Target, a DUF5348 domain-containing protein from Pseudomonadaceae (possibly a single domain of it): MLKPGVRYLLIDLDESIPGYLLDNIYYEDGHRCGELKDGTFYYNMIDGITGEPKYPDGRAGHLDGMEIIRVGDGLRFRLEPEDA

Starting antibody Fv: VH: QVQLVESGGGVVQPGRSLRLSCAASGFTFSSNYMHWVRQTPDRGLEWVAIIYRRDSYKFYADSVKGRFTISRDNYKNTLYLQMNSLRAEDTAVYFCARAERSSFLGDYLDYWGQGTLVTVSS VL: DIQMTQSPSTLSASVGDRVTITCRASQSIYNVLAWYQQKPGKAPKLLIYKASFLQTGVPSRFSGSGSGTEFTLTISGLQPDDFVTYYCLQTISNPTFGQGTKVEIK

In silico complex, binder last:
Amino acid sequence: MLKPGVRYLLIDLDESIPGYLLDNIYYEDGHRCGELKDGTFYYNMIDGITGEPKYPDGRAGHLDGMEIIRVGDGLRFRLEPEDA
Amino acid sequence: QVQLVESGGGVVQPGRSLRLSCAASGFTFSSNYMHWVRQTPDRGLEWVAIIYRRDSYKFYADSVKGRFTISRDNYKNTLYLQMNSLRAEDTAVYFCARAERSSFLGDYLDYWGQGTLVTVSS
Amino acid sequence: DIQMTQSPSTLSASVGDRVTITCRASQSIYNVLAWYQQKPGKAPKLLIYKASFLQTGVPSRFSGSGSGTEFTLTISGLQPDDFVTYYCLQTISNPTFGQGTKVEIK
């Protein structure tokens, strides 16, 4: 279970960190690039005011334990809390 | 300022080898994914290879797989492309490019070197 | 591999015109598309990333739109330096470029 108010880094096998989840919103470079909703990971560019996705067909992966599994190739990104 | 400078291009016969270098400065080289991209006037831009931040994760276009090897030396801030078994269709200007922004789904190549010409001909 | 089909291959226009260049992907690439400008003898320069975000230092007359398989680059009010070649790039898989669009003075 992801804790409210805690940043969770997405980390691949090479220790690359494209972004983080905070309160189920996914951020890259400070932009709201997606969301985690009901175990499904979306790369859909959430509008911060309206809550509506800019790209509604943005299903990009799913949550499996403490990992995000990317659609297509199944690449795994582990979720680690930034603050210990 | 970000700088990428390719070198090592030249004229070689088919079947021979060349090694390209890309010297990086003005940014933290070890924190970026790096690419090689090549260009011809007739075929345009073609991606060649990517290397992740460490030398162990590297991927190639099908056209060069098994013949080319991408590598990096993070101590020397240098990217390499070893090109073996060269063919006429490998003739191109070769660019190195930095992926400043990694994305969950892809990379964005924000700085490119000026390129080095490789000519493979009899 | 995902094929990127760019149209038109060549576009004739005048200074001040508004032009649109289209890039079509053979399958969905979400918004994982970039637009590049390349002047003769120079390296490509990033204009637009994530389909619609303007890269720092790029003039606001450039804009991008689209998602899924259909993307456009619009130049509103062409300037003399804009009569060069433009490429789209997807990086969701093995990176592939469109074949380019040369913008020429009419």
């Amino acid at each position: 279970m992801l804790k409210p108010g805690v940043r969770y880094l997405l980390i691949d096998l090479d220790e690359s960190i494209p972004g983080y989840l905070l309160d189920n919103i996914y951020y890259e470079d400070g932009h709201r690039c997606g969301e985690l909703k009901d175990g499904t990971f979306y790369y859909n560019m959430i509008d911060g005011i309206t809550g509506e996705p800019k790209y509604p067909d943005g299903r990009a992966g799913h949550l499996d334990g403490m990992e995000i599994i990317r659609v297509g190739d199944g690449l795994r990104f582990r979720l680690e809390p930034e603050d210990a | 300022q970000v700088q990428l400078v390719e070198s090592g291009g030249g004229v070689v016969q088919p079947g021979r080898s060349l090694r390209l270098s890309c010297a990086a400065s003005g940014f933290t080289f070890s924190s970026n994914y790096m690419h090689w991209v090549r260009q011809t006037p007739d075929r345009g831009l073609e991606w060649v290879a990517i290397i992740y931040r460490r030398d162990s994760y590297k991927f190639y276009a099908d056209s060069v797989k098994g013949r080319f090897t991408i590598s990096r030396d993070n101590y020397k801030n240098t990217l390499y492309l070893q090109m073996n078994s060269l063919r006429a269709e490998d003739t191109a200007v070769y660019f190195c490019a930095r992926a400043e922004r990694s994305s969950f789904l892809g990379d964005y190549l924000d700085y490119w070197g000026q390129g080095t010409l490789v000519t493979v001909s009899s | 591999d995902i094929q990127m089909t760019q149209s038109p291959s060549t576009l004739s226009a005048s200074v001040g015109d508004r032009v649109t260049i289209t890039c079509r992907a053979s399958q969905s690439i979400y918004n994982v598309l970039a637009w590049y400008q390349q002047k003769p003898g120079k390296a490509p320069k990033l204009l637009i990333y994530k389909a619609s975000f303007l890269q720092t230092g790029v003039p606001s007359r450039f804009s991008g739109s689209g998602s899924g398989t259909e993307f456009t680059l619009t130049i509103s009010g062409l300037q003399p330096d804009d009569f060069v070649t433009y490429y789209c790039l997807q990086t969701i898989s093995n990176p592939t470029f469109g074949q380019g669009t040369k913008v020429e003075i009419k």

The site combined an acidic loop, running from target Asp12 to Ser16, with a strand surface bearing Tyr43, Glu28 and Arg70. CDR-H1 and CDR-H2 met the loop, while VH Phe104 of CDR-H3 sat among hydrophobic side chains on the strands. VL lay alongside, reaching target Met45, Tyr55 and Gly58.

Binder residues carry VH or VL throughout, and numbering is sequential along each chain rather than by an antibody scheme. Each step was compared with the reference, the best design up to that point. All structures and all gains, losses and ties were computed, not measured.

In step 1, swapping VH Tyr33 to Glu was predicted to weaken binding greatly. This CDR-H1 tyrosine had hydrogen-bonded to target Asp12 and Ser16 and rested against the serine. The variant could not be placed reliably, but a carboxylate facing Asp12 would probably be repelled.

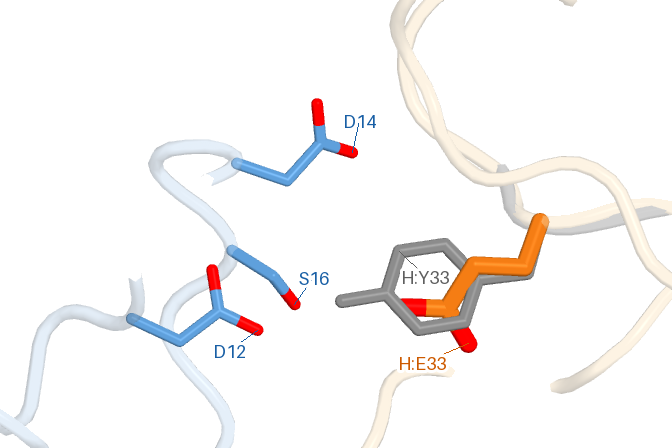
VH Tyr33 to Glu laid onto the earlier pose, with the old side chain gray, the new one orange and target Asp12, Asp14 and Ser16 blue. These views use one predicted model apiece and draw its polar contacts as dashes; the text goes by what most predictions agree on, which may be fewer bonds.

Step 2, VL Asn31 to Asp, was a large predicted regression from the reference. The asparagine, in CDR-L1, had lain against target Tyr43, and the variant had no dependable pose. Since Asp and Asn are nearly the same size, the likely problem was the cost of partly burying a charge.

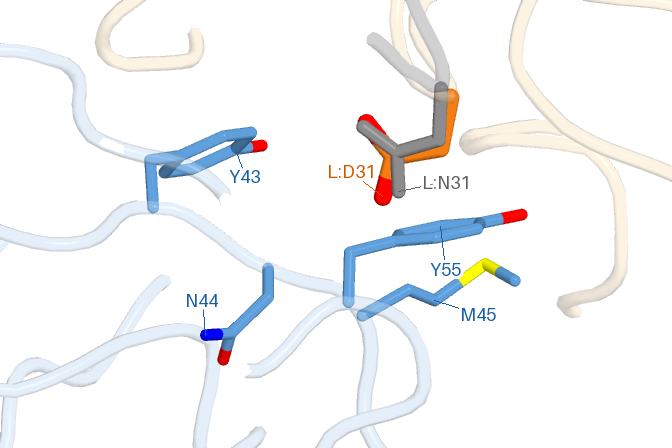
VL Asn31 to Asp, with target Tyr43, Asn44, Met45 and Tyr55.

When step 3 swapped VH Tyr52 to Glu and VL Tyr30 to Gln, modelled binding went far down. VH Tyr52 had leaned on target Asp14, while VL Tyr30 had covered target Gly58 and hydrogen-bonded to the Arg59 backbone. No trustworthy complex emerged. The loss of either ring, or the new acid near Asp14, could have been responsible.

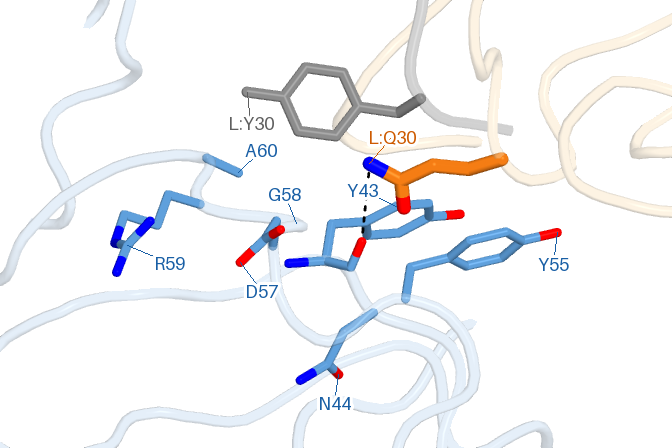
VL Tyr30 to Gln, with target residues including Tyr43, Gly58, Arg59 and Ala60.

In step 4, VH Tyr33 to Asp made for a far worse predicted binder. Its position was too uncertain to show what replaced the tyrosine's bonds to target Asp12 and Ser16. Acids of both lengths had now fared badly here, which suggested a charge mismatch with the loop.

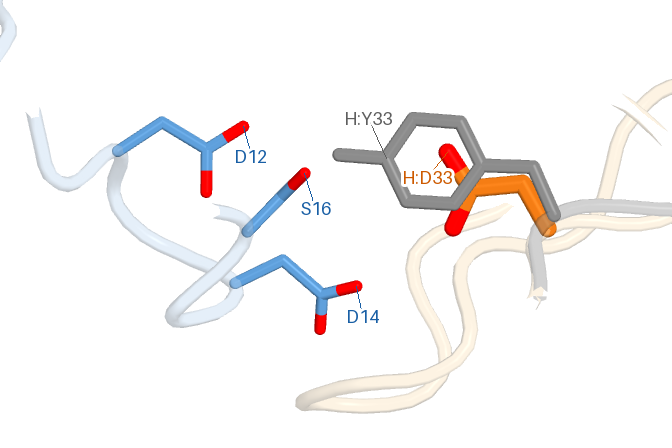
VH Tyr33 to Asp laid onto the earlier pose, with target Asp12, Asp14 and Ser16.

Step 5, VH Arg54 to Asn, was flagged as sharply down in predicted affinity. The CDR-H2 arginine had formed a salt bridge with target Asp14. A short, neutral amide cannot supply that pairing, a plausible cause of the drop, although the variant gave no reliable structure to check.

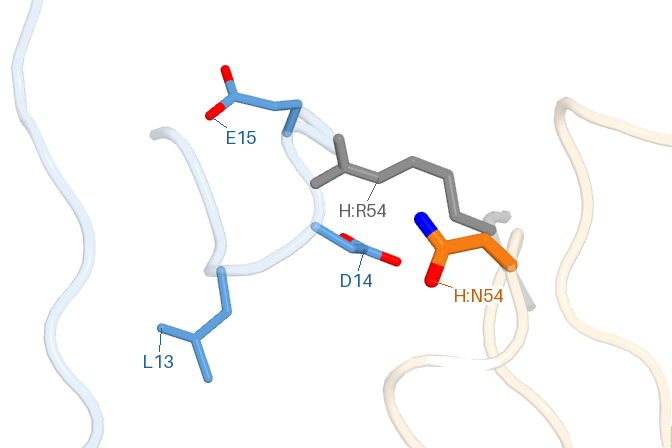
VH Arg54 to Asn, with target Leu13, Asp14 and Glu15.

In step 6, VH Tyr57 to Trp was predicted to leave binding about the same. The tyrosine, also in CDR-H2, had rested on target Leu13, whereas the larger indole only grazed Leu13 and Asp14. The extra ring surface apparently found little to cover, and the swap was not kept.

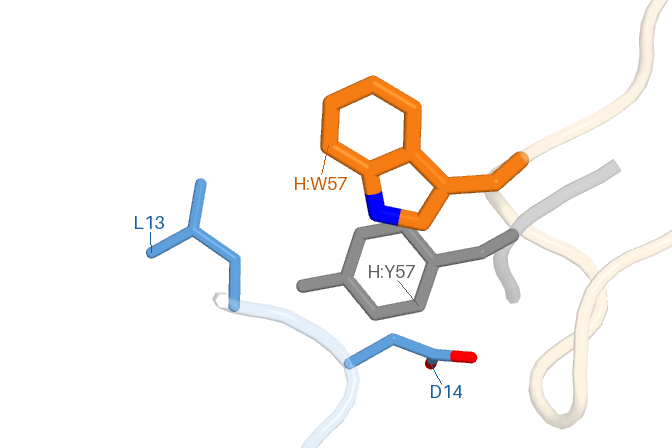
VH Tyr57 to Trp, with target Leu13 and Asp14.

Step 7, VH Leu105 to Glu, registered as a severe computed regression. This CDR-H3 leucine had packed against target Tyr43, and no convincing pose was found without it. Glutamate probably brought a charge to a spot better suited to hydrocarbon. The starting design remained the reference.

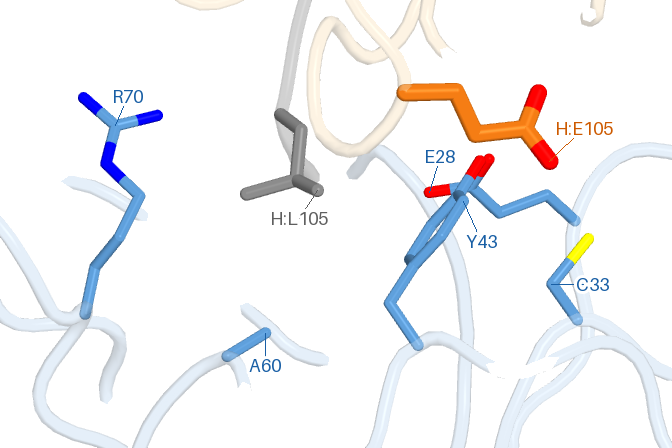
VH Leu105 to Glu laid onto the earlier pose, with target residues including Glu28, Tyr43 and Arg70.

When step 8 swapped VH Tyr33 to Lys and VL Tyr30 to Phe, predicted binding went up. The lysine replaced the hydrogen bonds to target Asp12 and Ser16 with a salt bridge to Asp12. The phenylalanine, lacking a hydroxyl, gave up the bond to the target Arg59 backbone but spread across Gly58, Arg59 and Ala60. Either the charge pairing or the broader packing could have helped, and their shares were not separated. Both swaps entered the new reference.

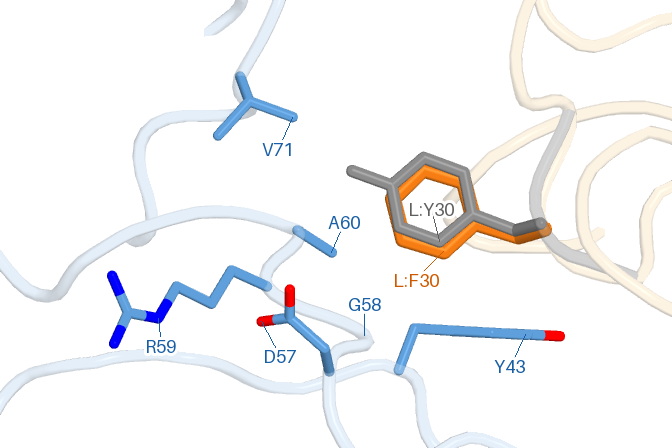
VL Tyr30 to Phe, with target residues including Gly58, Arg59 and Ala60.

In step 9, VH Arg53 to Tyr together with VL Tyr49 to Arg made for a worse predicted binder. VH Tyr53 stayed against target Asp14 and Ser16, reached Leu13, and traded a hydrogen bond to the Glu15 backbone for one to Ser16. In the framework, VL Arg49 paired with target Asp29, where the tyrosine had only brushed His31. However, VH Lys33 lost its bridge to target Asp12 and VH Tyr52 came off Asp14, which may have outweighed the gains. Neither swap was retained.

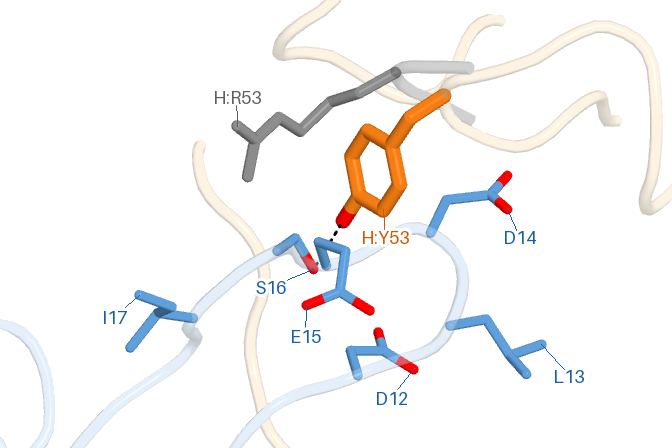
VH Arg53 to Tyr, with the target loop from Asp12 to Ile17.

Step 10, VL Asn31 to Leu, was marked down in computed affinity. In this reference the asparagine only skimmed target Tyr43 and Met45, and leucine packed against both as well as Tyr55, so local contacts did not explain the drop. The cost may have lain elsewhere. VH Arg101 gained contacts with target Asp12 and Pro18 but approached the like-charged Arg70, VH Leu105 left Arg70, and the VH Arg53 backbone lost its bond to target Asp14.

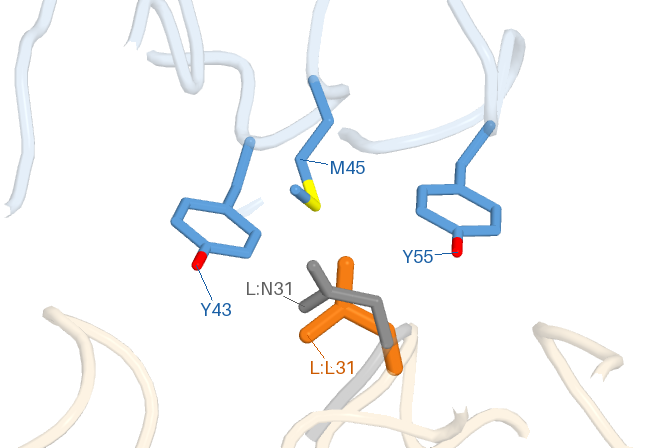
VL Asn31 to Leu, with target Tyr43, Met45 and Tyr55.

In step 11, VH Arg53 to Lys plus VL Phe53 to Tyr was predicted to leave binding essentially unchanged. The lysine kept the positive charge and the packing on target Asp14, but lost the Ser16 contact and the hydrogen bonds to Asp14 and Glu15. The CDR-L2 tyrosine held target His31 and released Met45. This conservative pair seemed tolerated but was not adopted.

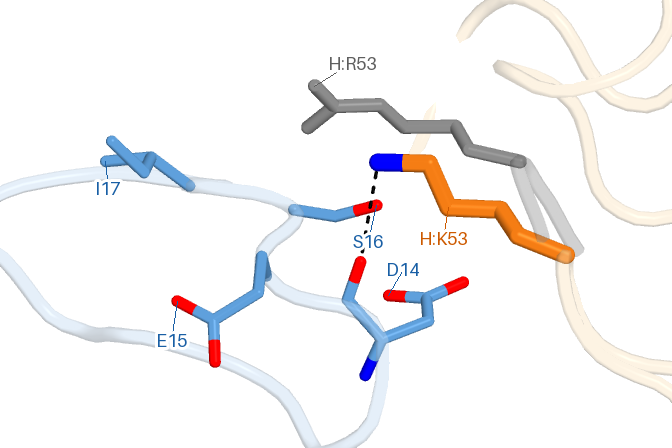
VH Arg53 to Lys, with target Asp14, Glu15, Ser16 and Ile17.

Step 12, VL Phe53 to Ile, brought no real predicted change from the reference. Isoleucine likewise kept target His31 and lost Met45. Nearby, VL Tyr49 gained a hydrogen bond to target Asp29 and VL Lys50 settled against target Cys33, perhaps compensating. An aromatic ring appeared optional here, though the reference kept its phenylalanine.

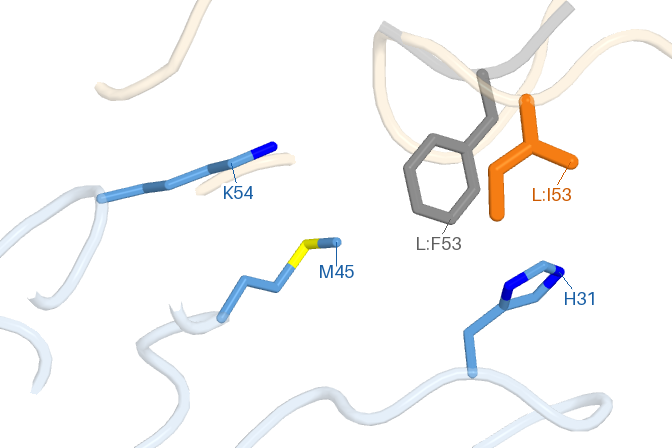
VL Phe53 to Ile, with target His31, Met45 and Lys54.

When step 13 swapped VH Tyr57 to Val, modelled binding stayed roughly put, and so did the reference. Valine lost the packing on target Leu13 and made no lasting contact of its own. With larger and smaller side chains both about neutral, this position probably contributed little.

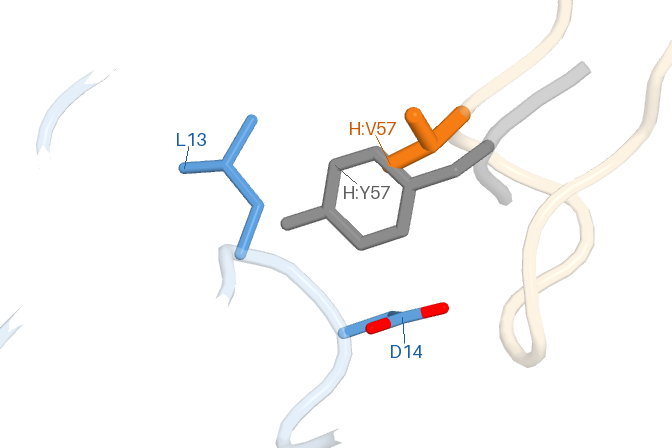
VH Tyr57 to Val, with target Leu13 and Asp14.

In step 14, VL Ala51 to Ile made for a weaker predicted binder. The CDR-L2 alanine had no consistent contact with the target, and isoleucine merely grazed Met45. The contacts left the decline unexplained, although a bulky branched residue might have crowded its own loop.

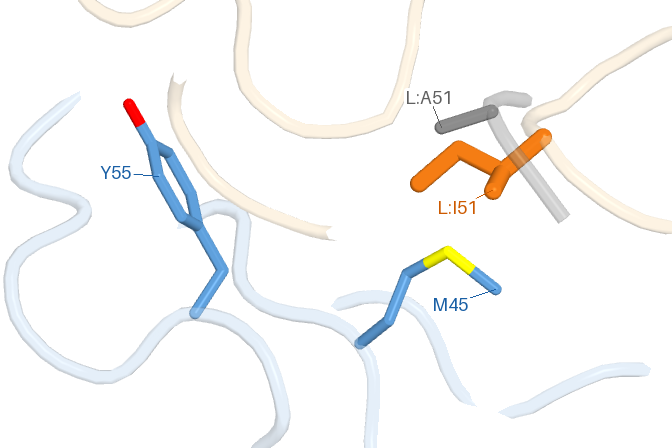
VL Ala51 to Ile, with target Met45 and Tyr55.

Step 15, VH Leu105 to Ile, was flagged as lower in predicted affinity. Leucine lay against both target Tyr43 and Arg70 in the reference, but isoleucine reached only Tyr43. The isomers differ in where they branch, so shape seemed to matter here as well as hydrophobicity. Leucine stayed.

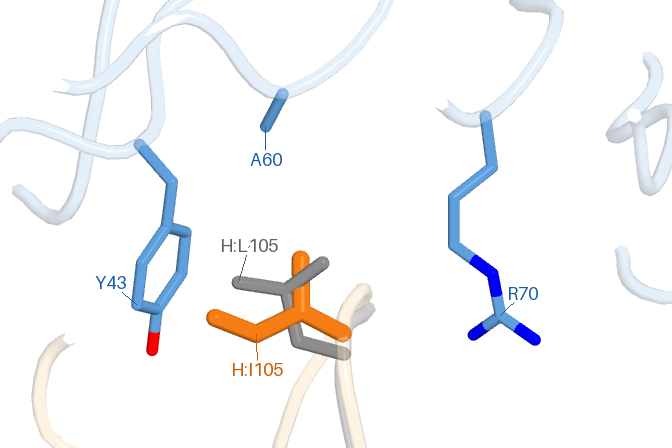
VH Leu105 to Ile, with target Tyr43, Ala60 and Arg70.

In step 16, VH Ser103 to Asn was predicted to strengthen binding. The CDR-H3 serine had hydrogen-bonded to target Glu28 and Tyr43, while asparagine simply rested on Glu28, which alone did not account for a gain. At the acidic loop, VH Arg53 exchanged its backbone bond to target Asp14 for a salt bridge, VH Ser102 bonded to target Ser16, and VH Lys33 lost its bridge to Asp12. The benefit may have come from this resettling. The swap was carried into the reference.

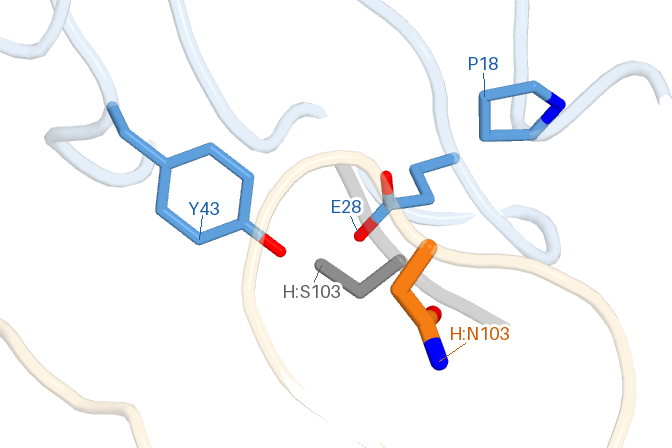
VH Ser103 to Asn, with target Pro18, Glu28 and Tyr43.

Step 17, VL Asn31 to Phe, was a large predicted improvement and became the reference. The asparagine had by now been touching target Tyr43 and Tyr55. Phenylalanine kept both and extended over Cys33, Asn44 and Met45. VL Val32 also met target Tyr43, although VH Phe104 drew away from target Leu10 and Ile68. A broad, flat ring plausibly suited this patch of aromatic and sulfur-bearing side chains. Leucine had done worse here in an earlier reference, so hydrophobicity alone was probably not enough.

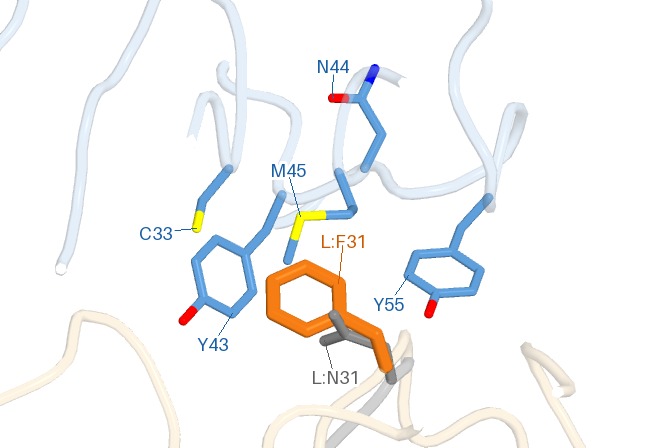
VL Asn31 to Phe, with target Cys33, Tyr43, Asn44, Met45 and Tyr55.

When step 18 swapped VL Phe31 to Asp, expected binding fell steeply, and the phenylalanine was retained. The ring's packing vanished, leaving only a backbone hydrogen bond to target Tyr55. Farther off, VH Arg53 left target Ser16, and VH Arg101 again paired with target Asp12 while nearing Arg70. Aspartate had now done badly here in two backgrounds, consistent with a patch that disfavored negative charge.

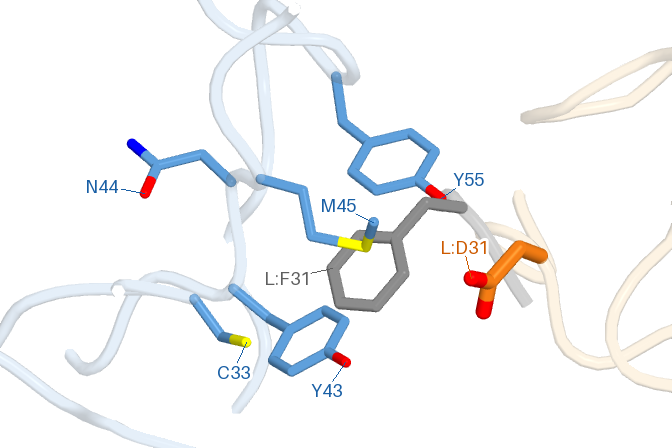
VL Phe31 to Asp, with target Cys33, Tyr43, Asn44, Met45 and Tyr55.

The best design overall came from step 17 and carried VH Tyr33 to Lys, VH Ser103 to Asn, VL Tyr30 to Phe and VL Asn31 to Phe. It was predicted to bind far better than the start, with a confidently modelled interface.

Final sequence: VH: QVQLVESGGGVVQPGRSLRLSCAASGFTFSSNKMHWVRQTPDRGLEWVAIIYRRDSYKFYADSVKGRFTISRDNYKNTLYLQMNSLRAEDTAVYFCARAERSNFLGDYLDYWGQGTLVTVSS VL: DIQMTQSPSTLSASVGDRVTITCRASQSIFFVLAWYQQKPGKAPKLLIYKASFLQTGVPSRFSGSGSGTEFTLTISGLQPDDFVTYYCLQTISNPTFGQGTKVEIK

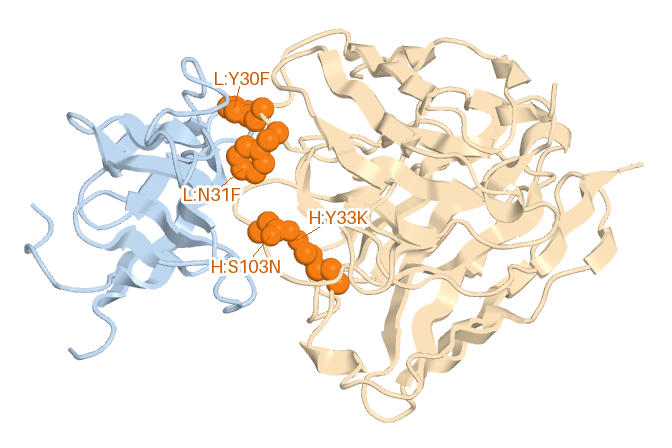
The whole final complex, with the target pale blue, the binder pale orange and the side chains that differ from the start as orange spheres.

The predictions favored aromatic and hydrophobic cover around target Tyr43. Phe at VL 31 gave the clearest gain from a single swap, and VH 105 preferred Leu to Ile or Glu. VL Phe30 covered target Tyr43 and Gly58 through Ala60, though it was only introduced as part of a pair. VH Phe104 was never varied but looked central, with its ring among target Tyr26, Phe41, Tyr43 and Phe77 and its backbone bonded to Glu28 and Arg70.

Opposite the target's acids, the favored design placed basic and neutral polar side chains. VH Arg53 paired with target Asp14, VH Arg101 with Asp29 and VL Lys50 with Glu28, and Asn outperformed Ser at VH 103. Arg was much preferred to Asn at VH 54, although it ended up bonding to the target Leu13 backbone. VH Lys33 had no steady contact in the final model, so its own value remained uncertain. VH 57 and VL 53 tolerated the alternatives tried.

The predictions argued against acids at VH 33, VH 105 and VL 31, against Leu at VL 31, and against the bulk of Ile at VL 51. They also favored judging a swap across the whole interface, since new local contacts sometimes came with losses elsewhere.